Client: The target is the Sporulation initiation factor Spo0A C-terminal domain-containing protein from the Terrabacteria group, possibly a single domain of it: MGVLLVEEKALECQIAVMLRLIGVQPNVRGWRYIVDGVKLVAADEELAHHMTKELYPAIAAKHDTTKTRVERCIRHAIEWAYTNGNPDMLKHYLGNIAAYDKGKATNAAFIAGLASWCRE

The starting design is a 92-residue minibinder: RERLSPEDKRDAGALGDEIYEVEARKEESPEAVREHAERRRALSRRLLKLDPAAFKLAIRYLALRALRNNWMEDSGVEGVPPEQVDELLRRL

This is the structural model for those sequences.
């Protein structure tokens, strides 16, 4: 009964911890959208291949907003983290895709990378 | 490696506790805020030196402590009985 709910909440906290250590700006809408996106992709990896058609709409519906705003808020949160966050932590979670000489991670790569850490 | 030695588990837990202490502090002075940020970066560097299994354990442990104490904005008291979190902590 409560085990599945507590595991879901534990996953949310784990993602939040990861975002804090990366240095994503807290208390912005993009933070919340990233948490939900990582949860969804951790449960269904295929969603990372269908960002516009599936992932963003699912997040948008939960937060009573639009998929365009979801995409933009996530992108801004990631950009902020690359400018002000911890580059070693970003490289740790995202590998070579997040390396500074290869540019910034896309929304899909960022979310899928974090989700892969949550599944193991 | 999915399993850690008791020593590795203890080390990961201790690091998680240090990080939790830093993140749970409510500091208002500019000096305290700067010290907090410096401590967070030092602890992050120590995390990055752990084996991947120990790193994951430290993060999971910290997440469960945070859930237990409701200091994360995205988790409410209403949905999580503390004793169920304690059960997850014991299973680490």
């Amino acid at each position: 009964m409560g085990v599945l709910l507590v595991e879901e909440k534990a996953l949310e906290c784990q993602i939040a911890v990861m975002l804090r250590l990366i240095g994503v700006q807290p208390n912005v809408r993009g933070w919340r959208y990233i948490v939900d996106g990582v949860k969804l992709v951790a449960a269904d990896e295929e969603l990372a291949h269908h960002m516009t058609k599936e992932l963003y709409p699912a997040i948008a519906a939960k937060h009573d907003t639009t998929k365009t705003r979801v995409e933009r808020c996530i992108r801004h949160a990631i950009e902020w983290a690359y400018t002000n966050g911890n580059p070693d932590m970003l490289k740790h979670y995202l590998g070579n895709i997040a390396a500074y000489d290869k540019g910034k991670a896309t929304n899909a790569a960022f979310i899928a990378g974090l989700a892969s850490w949550c599944r193991e | 490696r999915e399993r850690l030695s008791p020593e590795d588990k203890r080390d990961a837990g201790a690091l998680g506790d240090e990080i939790y202490e830093v993140e749970a502090r409510k500091e208002e002075s500019p000096e305290a805020v700067r010290e907090h940020a410096e401590r967070r970066r030092a602890l992050s560097r120590r995390l990055l030196k752990l084996d991947p299994a120990a790193f994951k354990l430290a993060i999971r442990y910290l997440a469960l402590r945070a859930l237990r104490n409701n200091w994360m904005e995205d988790s409410g008291v209403e949905g999580v009985p503390p004793e169920q979190v304690d059960e997850l902590l014991r299973r680490l």

How does it sit?

Consultant: The structures and binding changes here are a computational model's predictions, not observations. The binder's helix 3 lays I59, L62, A63 and L67 along the target helix bearing C13, Q14 and V17. Binder L48 and F55 cover target M89 and H92, K56 meets target W117, and E23 forms a salt bridge with target R20. Binder V80, Q84 and L88 gather around target V6.

Client: In round one, would S44I/F55I be expected to raise or lower binding?

Consultant: Raise it, most likely. Serine only grazes target L21, N86 and M89, whereas I44 rests against them, plausibly suiting this largely greasy patch. I55 keeps target H92 but gives up target M89, Y93 and W117. Neither mutation is tested alone, and both enter the parent sequence, the best design so far.

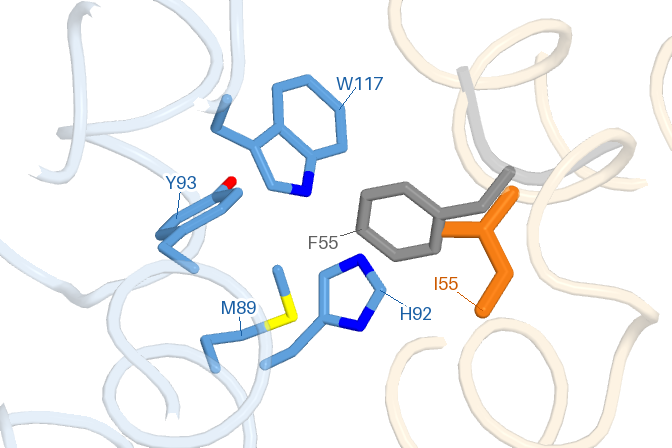
F55I beside target M89, H92, Y93 and W117, with the old side chain gray, the new one orange and target residues blue. In every panel, a dashed line is a polar contact in that particular model; a bond that most other predictions lack is treated as absent in the text.

Client: In the model, does I19K/L48F tighten or loosen the complex?

Consultant: It loosens the modelled complex. F48 keeps leucine's partners, while K19 loses a faint touch on target L21. Binder E23 and W71 also let go of target R20, perhaps because lysine brings a like charge nearby.

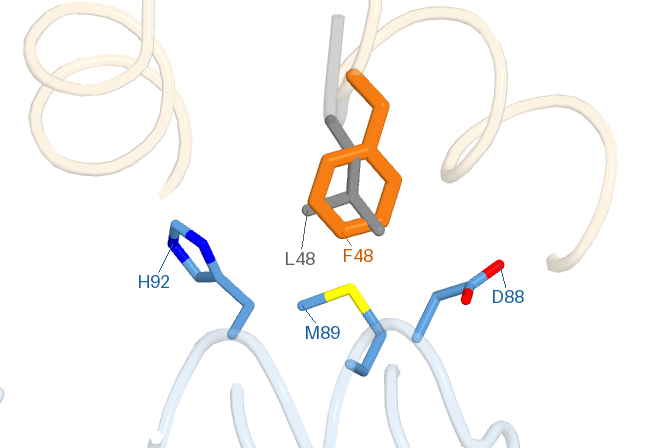
L48F beside target D88, M89 and H92.

Client: Is the interaction likely to be reinforced by Q84Y/R91Y?

Consultant: No, likely left as is, so the parent sequence stays. Y84 rests on target V6 as glutamine does. Y91 loses the salt bridge to target E7, suggesting that this pairing is dispensable or compensated.

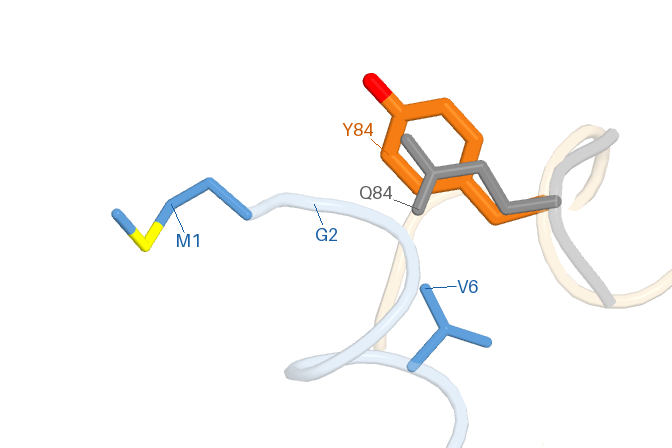
Q84Y beside target M1, G2 and V6.

Client: Would E23H/I44Q/R60I/Q84N outcompete the parent sequence?

Consultant: No, it is predicted to lose. Q44 hydrogen-bonds to target N86 and the backbone of target L21 but leaves target M89, and H23 drops the salt bridge to target R20. The new bonds may not repay those losses. Binder positions 60 and 84 change little in their contacts.

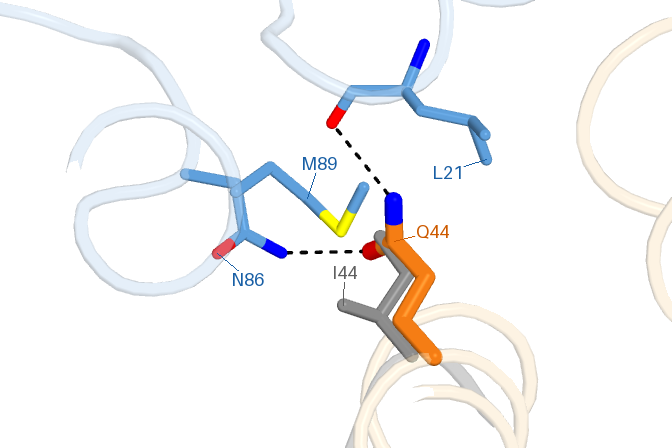
I44Q beside target L21, N86 and M89.

Client: Where does A63L/W71R/D74R/E78M stand relative to the parent sequence?

Consultant: Far behind in predicted binding. Binder A63 nestles against target C13 and Q14; leucine trades the latter for target V17, and K56 comes off target W117, as if the bulk props the helices apart. R71 also loses tryptophan's contact with target R20, while binder positions 74 and 78 remain peripheral.

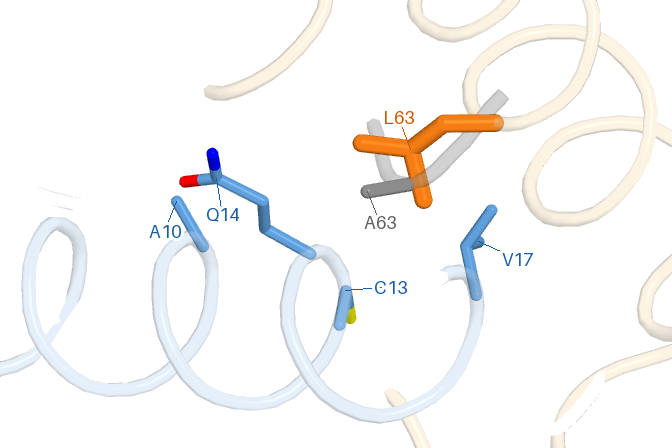
A63L beside target A10, C13, Q14 and V17.

Client: Is L47F/L88F an improvement or a regression?

Consultant: Neither; predicted binding is on par, and it is not carried forward. F47 still only brushes target L21. F88 stays on target V6 and adds target E7, but binder E23 and W71 lose their contacts with target R20, so gains and losses may cancel.

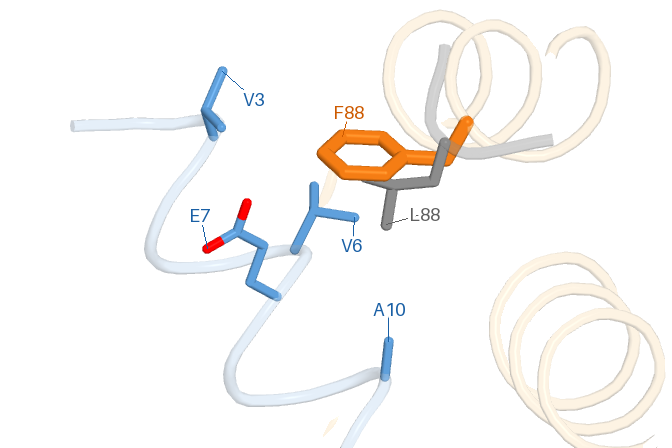
L88F beside target V3, V6, E7 and A10.

Client: In round seven, would K56A/A63L be expected to raise or lower binding?

Consultant: Lower it sharply, most likely. Alanine loses lysine's packing against target W117 and E120 and its hydrogen bond to the target backbone. L63 still meets target C13 and Q14 but may crowd them. Either mutation could be responsible.

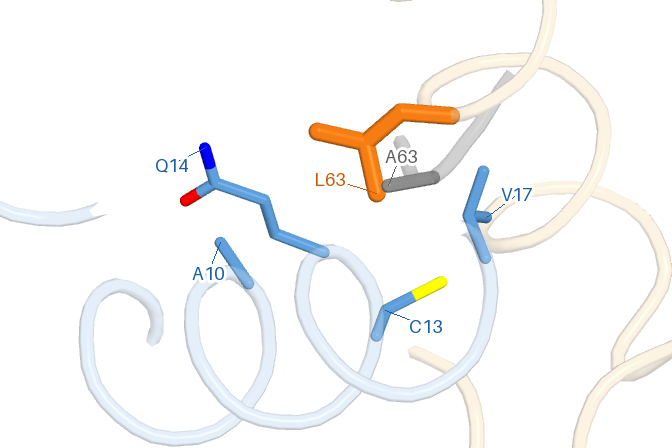
A63L beside target A10, C13, Q14 and V17.

Client: Does L62M/A63I tighten or loosen the modelled complex?

Consultant: It loosens it greatly in the model. M62 adds target L21 and I63 adds target V17, yet K56 leaves target W117 and E23 loses its salt bridge. Every enlargement of binder A63 accompanies a large setback, which suggests a tight space, though none is tested alone.

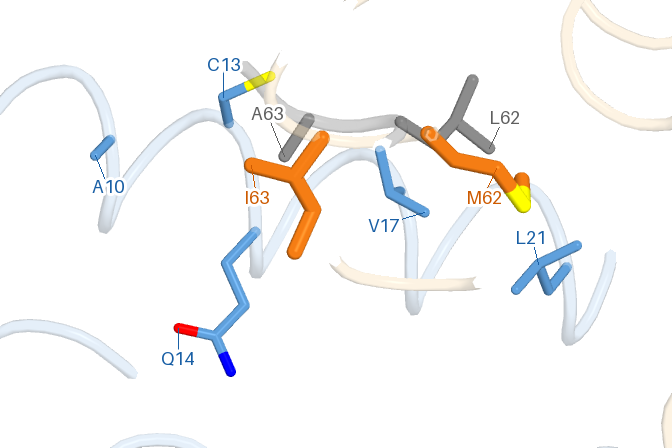
L62M/A63I beside target A10, C13, Q14, V17 and L21.

Client: Is the interaction likely to be reinforced by V33A/L50F/L57F/S75L?

Consultant: Yes, likely reinforced, and all four join the parent sequence. Where serine meets only target W31, L75 also lies against target E12, C13 and R32, and its backbone hydrogen-bonds to target K9. Leucine plausibly fills space that serine leaves open. The other three make no lasting target contact, though they could help indirectly.

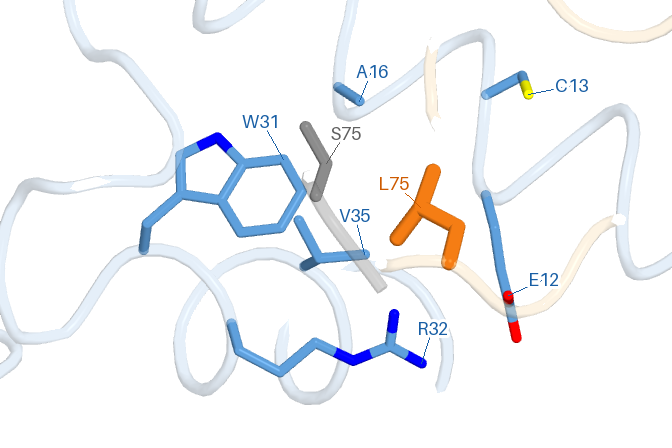
S75L beside target E12, C13, W31 and R32, with the old binder laid onto the new pose.

Client: Would E23D/L47G/I55A/L75E outcompete this new parent sequence?

Consultant: No, it is expected to lose badly. E75 gains a salt bridge to target R20 but leaves target E12 and C13, while the shorter D23 loses its own bridge. A55 swaps target H92 for target W117. G47 makes no steady contact and may unsettle helix 2, where neighboring L48 slips off target D88 and M89.

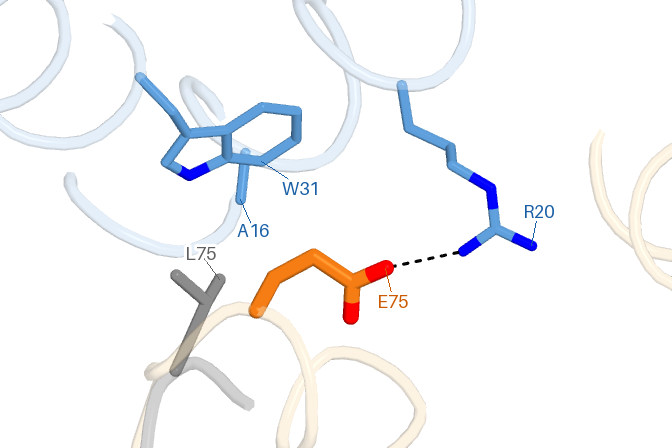
L75E beside target A16, R20 and W31, with the old binder laid onto the new pose.

Client: Where does I44L/V80I/Q84D/R91S stand?

Consultant: Behind the parent sequence, by prediction. L44 touches target L21 as well as target M89, and I80 and D84 keep their partners. S91 loses the salt bridge to target E7, and I59 leaves target L21. Since round three tolerates losing that bridge, the contacts give no clear explanation.

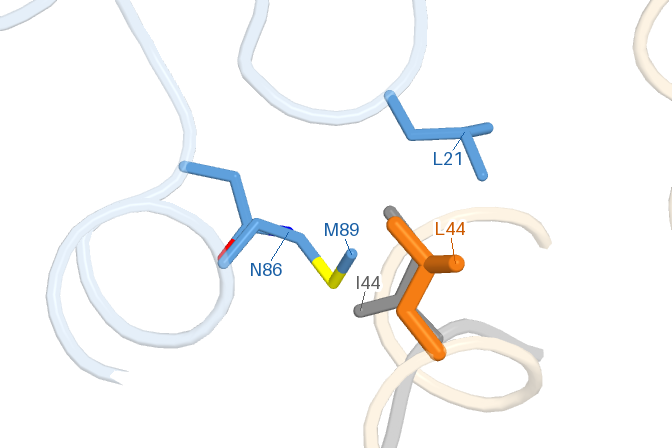
I44L beside target L21, N86 and M89.

Client: Is R40E/L47Q/K56R/L75Q an improvement or a regression?

Consultant: A large predicted regression. Q75 keeps target W31 and reaches target P26 but abandons target E12, C13 and R32, again suggesting that a polar side chain substitutes poorly for this leucine. E40 and R56 lose hydrogen bonds to the backbones of target R20 and W117, respectively, and Q47 has no steady contact.

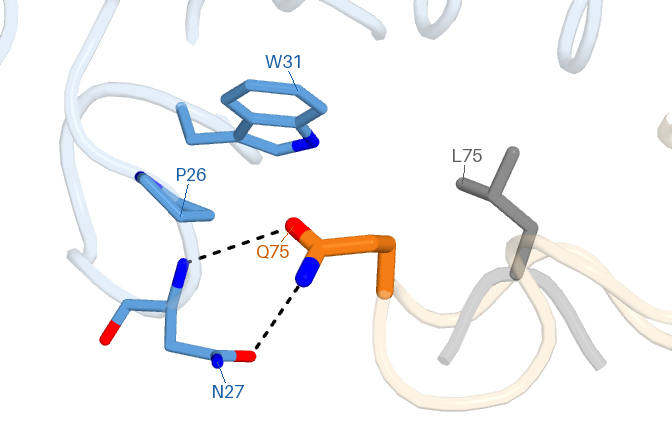
L75Q beside target P26, N27 and W31, with the old binder laid onto the new pose.

Client: In round thirteen, would I59L/L88F be expected to raise or lower binding?

Consultant: Lower it greatly, most likely. Binder I59 spans target L21 and W117, whereas leucine holds only the tryptophan, and K56 loses its hydrogen bond there. F88 adds target V3. Because L88F appears in an evenly matched variant earlier, suspicion falls on the altered branching at 59.

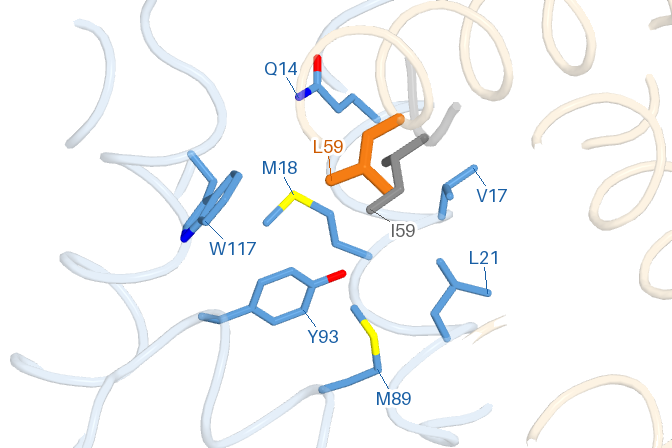
I59L beside target V17, M18, L21 and W117.

Client: Does E23W/M72A tighten or loosen the complex?

Consultant: It tightens the modelled complex, and both mutations join the parent sequence. W23 gives up the salt bridge but lies across target R20 and L21, hydrogen-bonding to the arginine's backbone. A72 surrenders methionine's packing against target C13, A16 and V17, possibly making room for L75, which now reaches target A16 and R20. The credit cannot be divided.

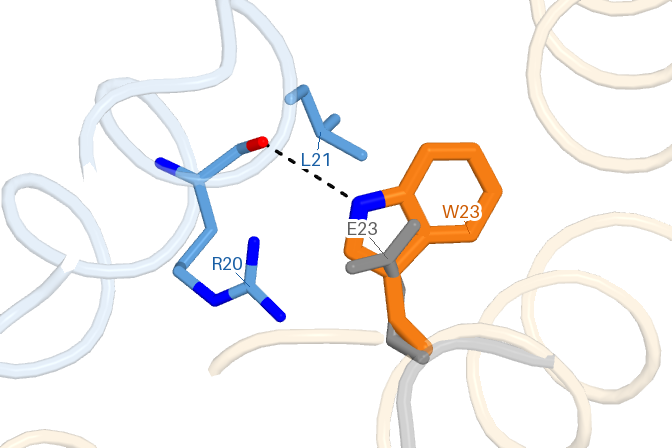
E23W beside target R20 and L21.

Client: Is the interaction likely to be reinforced by I44V/V80N?

Consultant: No, likely undermined. The shorter V44 keeps target M89 but misses target L21, and W23 loses its hydrogen bond. N80 still meets target V6 and K9, though its amide may suit their hydrocarbon surfaces less well than valine does.

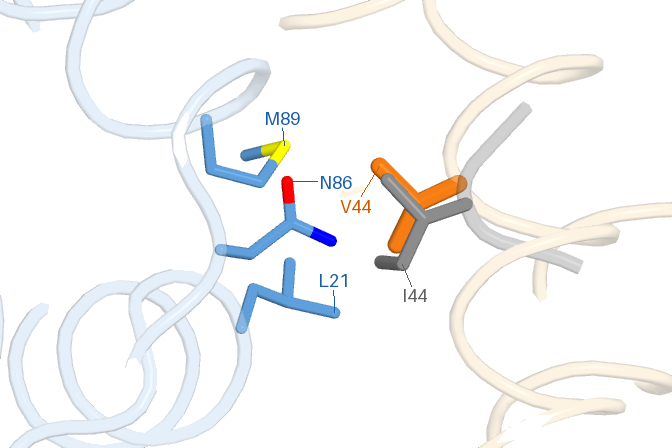
I44V beside target L21, N86 and M89.

Client: Would L48V/V80K outcompete the parent sequence?

Consultant: No, it is predicted to lose by a wide margin. V48 retains target D88 but falls short of target M89 and H92. K80 leaves target V6 and K9, perhaps repelled by that lysine, so two separate patches lose packing together.

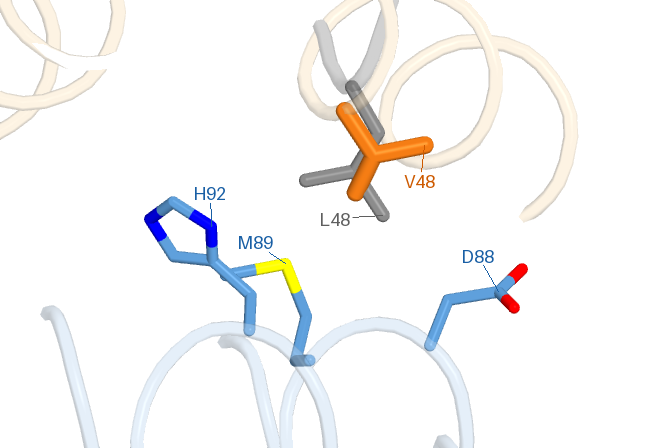
L48V beside target D88, M89 and H92.

Client: Which design is best overall?

Consultant: The round fourteen design, combining S44I/F55I, V33A/L50F/L57F/S75L and E23W/M72A. It has a confidently modelled interface and is predicted to bind far better than the start: RERLSPEDKRDAGALGDEIYEVWARKEESPEAAREHAERRRALIRRLLKFDPAAIKFAIRYLALRALRNNWAEDLGVEGVPPEQVDELLRRL

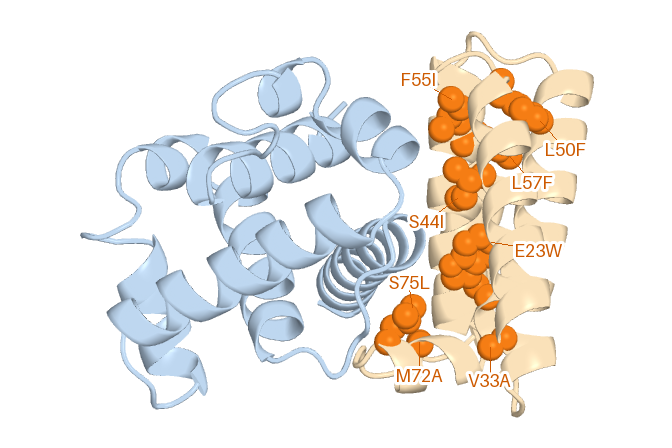
The whole final complex, with the target pale blue, the binder pale orange and side chains that differ from the start as orange spheres.

Client: What does this target want from a binder?

Consultant: The predictions favor closely fitted hydrophobic side chains, though each preference is inferred from grouped mutations. Binder W23, I44 and I59 surround target L21, L48 reaches target M89 and H92, L75 covers target A16, R20 and W31, and V80 rests on target V6 and K9. They also favor a small alanine at 63 against target C13 and Q14, and lysine at 56 bonding to the backbone of target W117. They argue against bulk at 63, polar residues at 44, 75 and 80, and shorter side chains at 44 and 48. Even swapping isoleucine for leucine at 44 or 59 looks risky.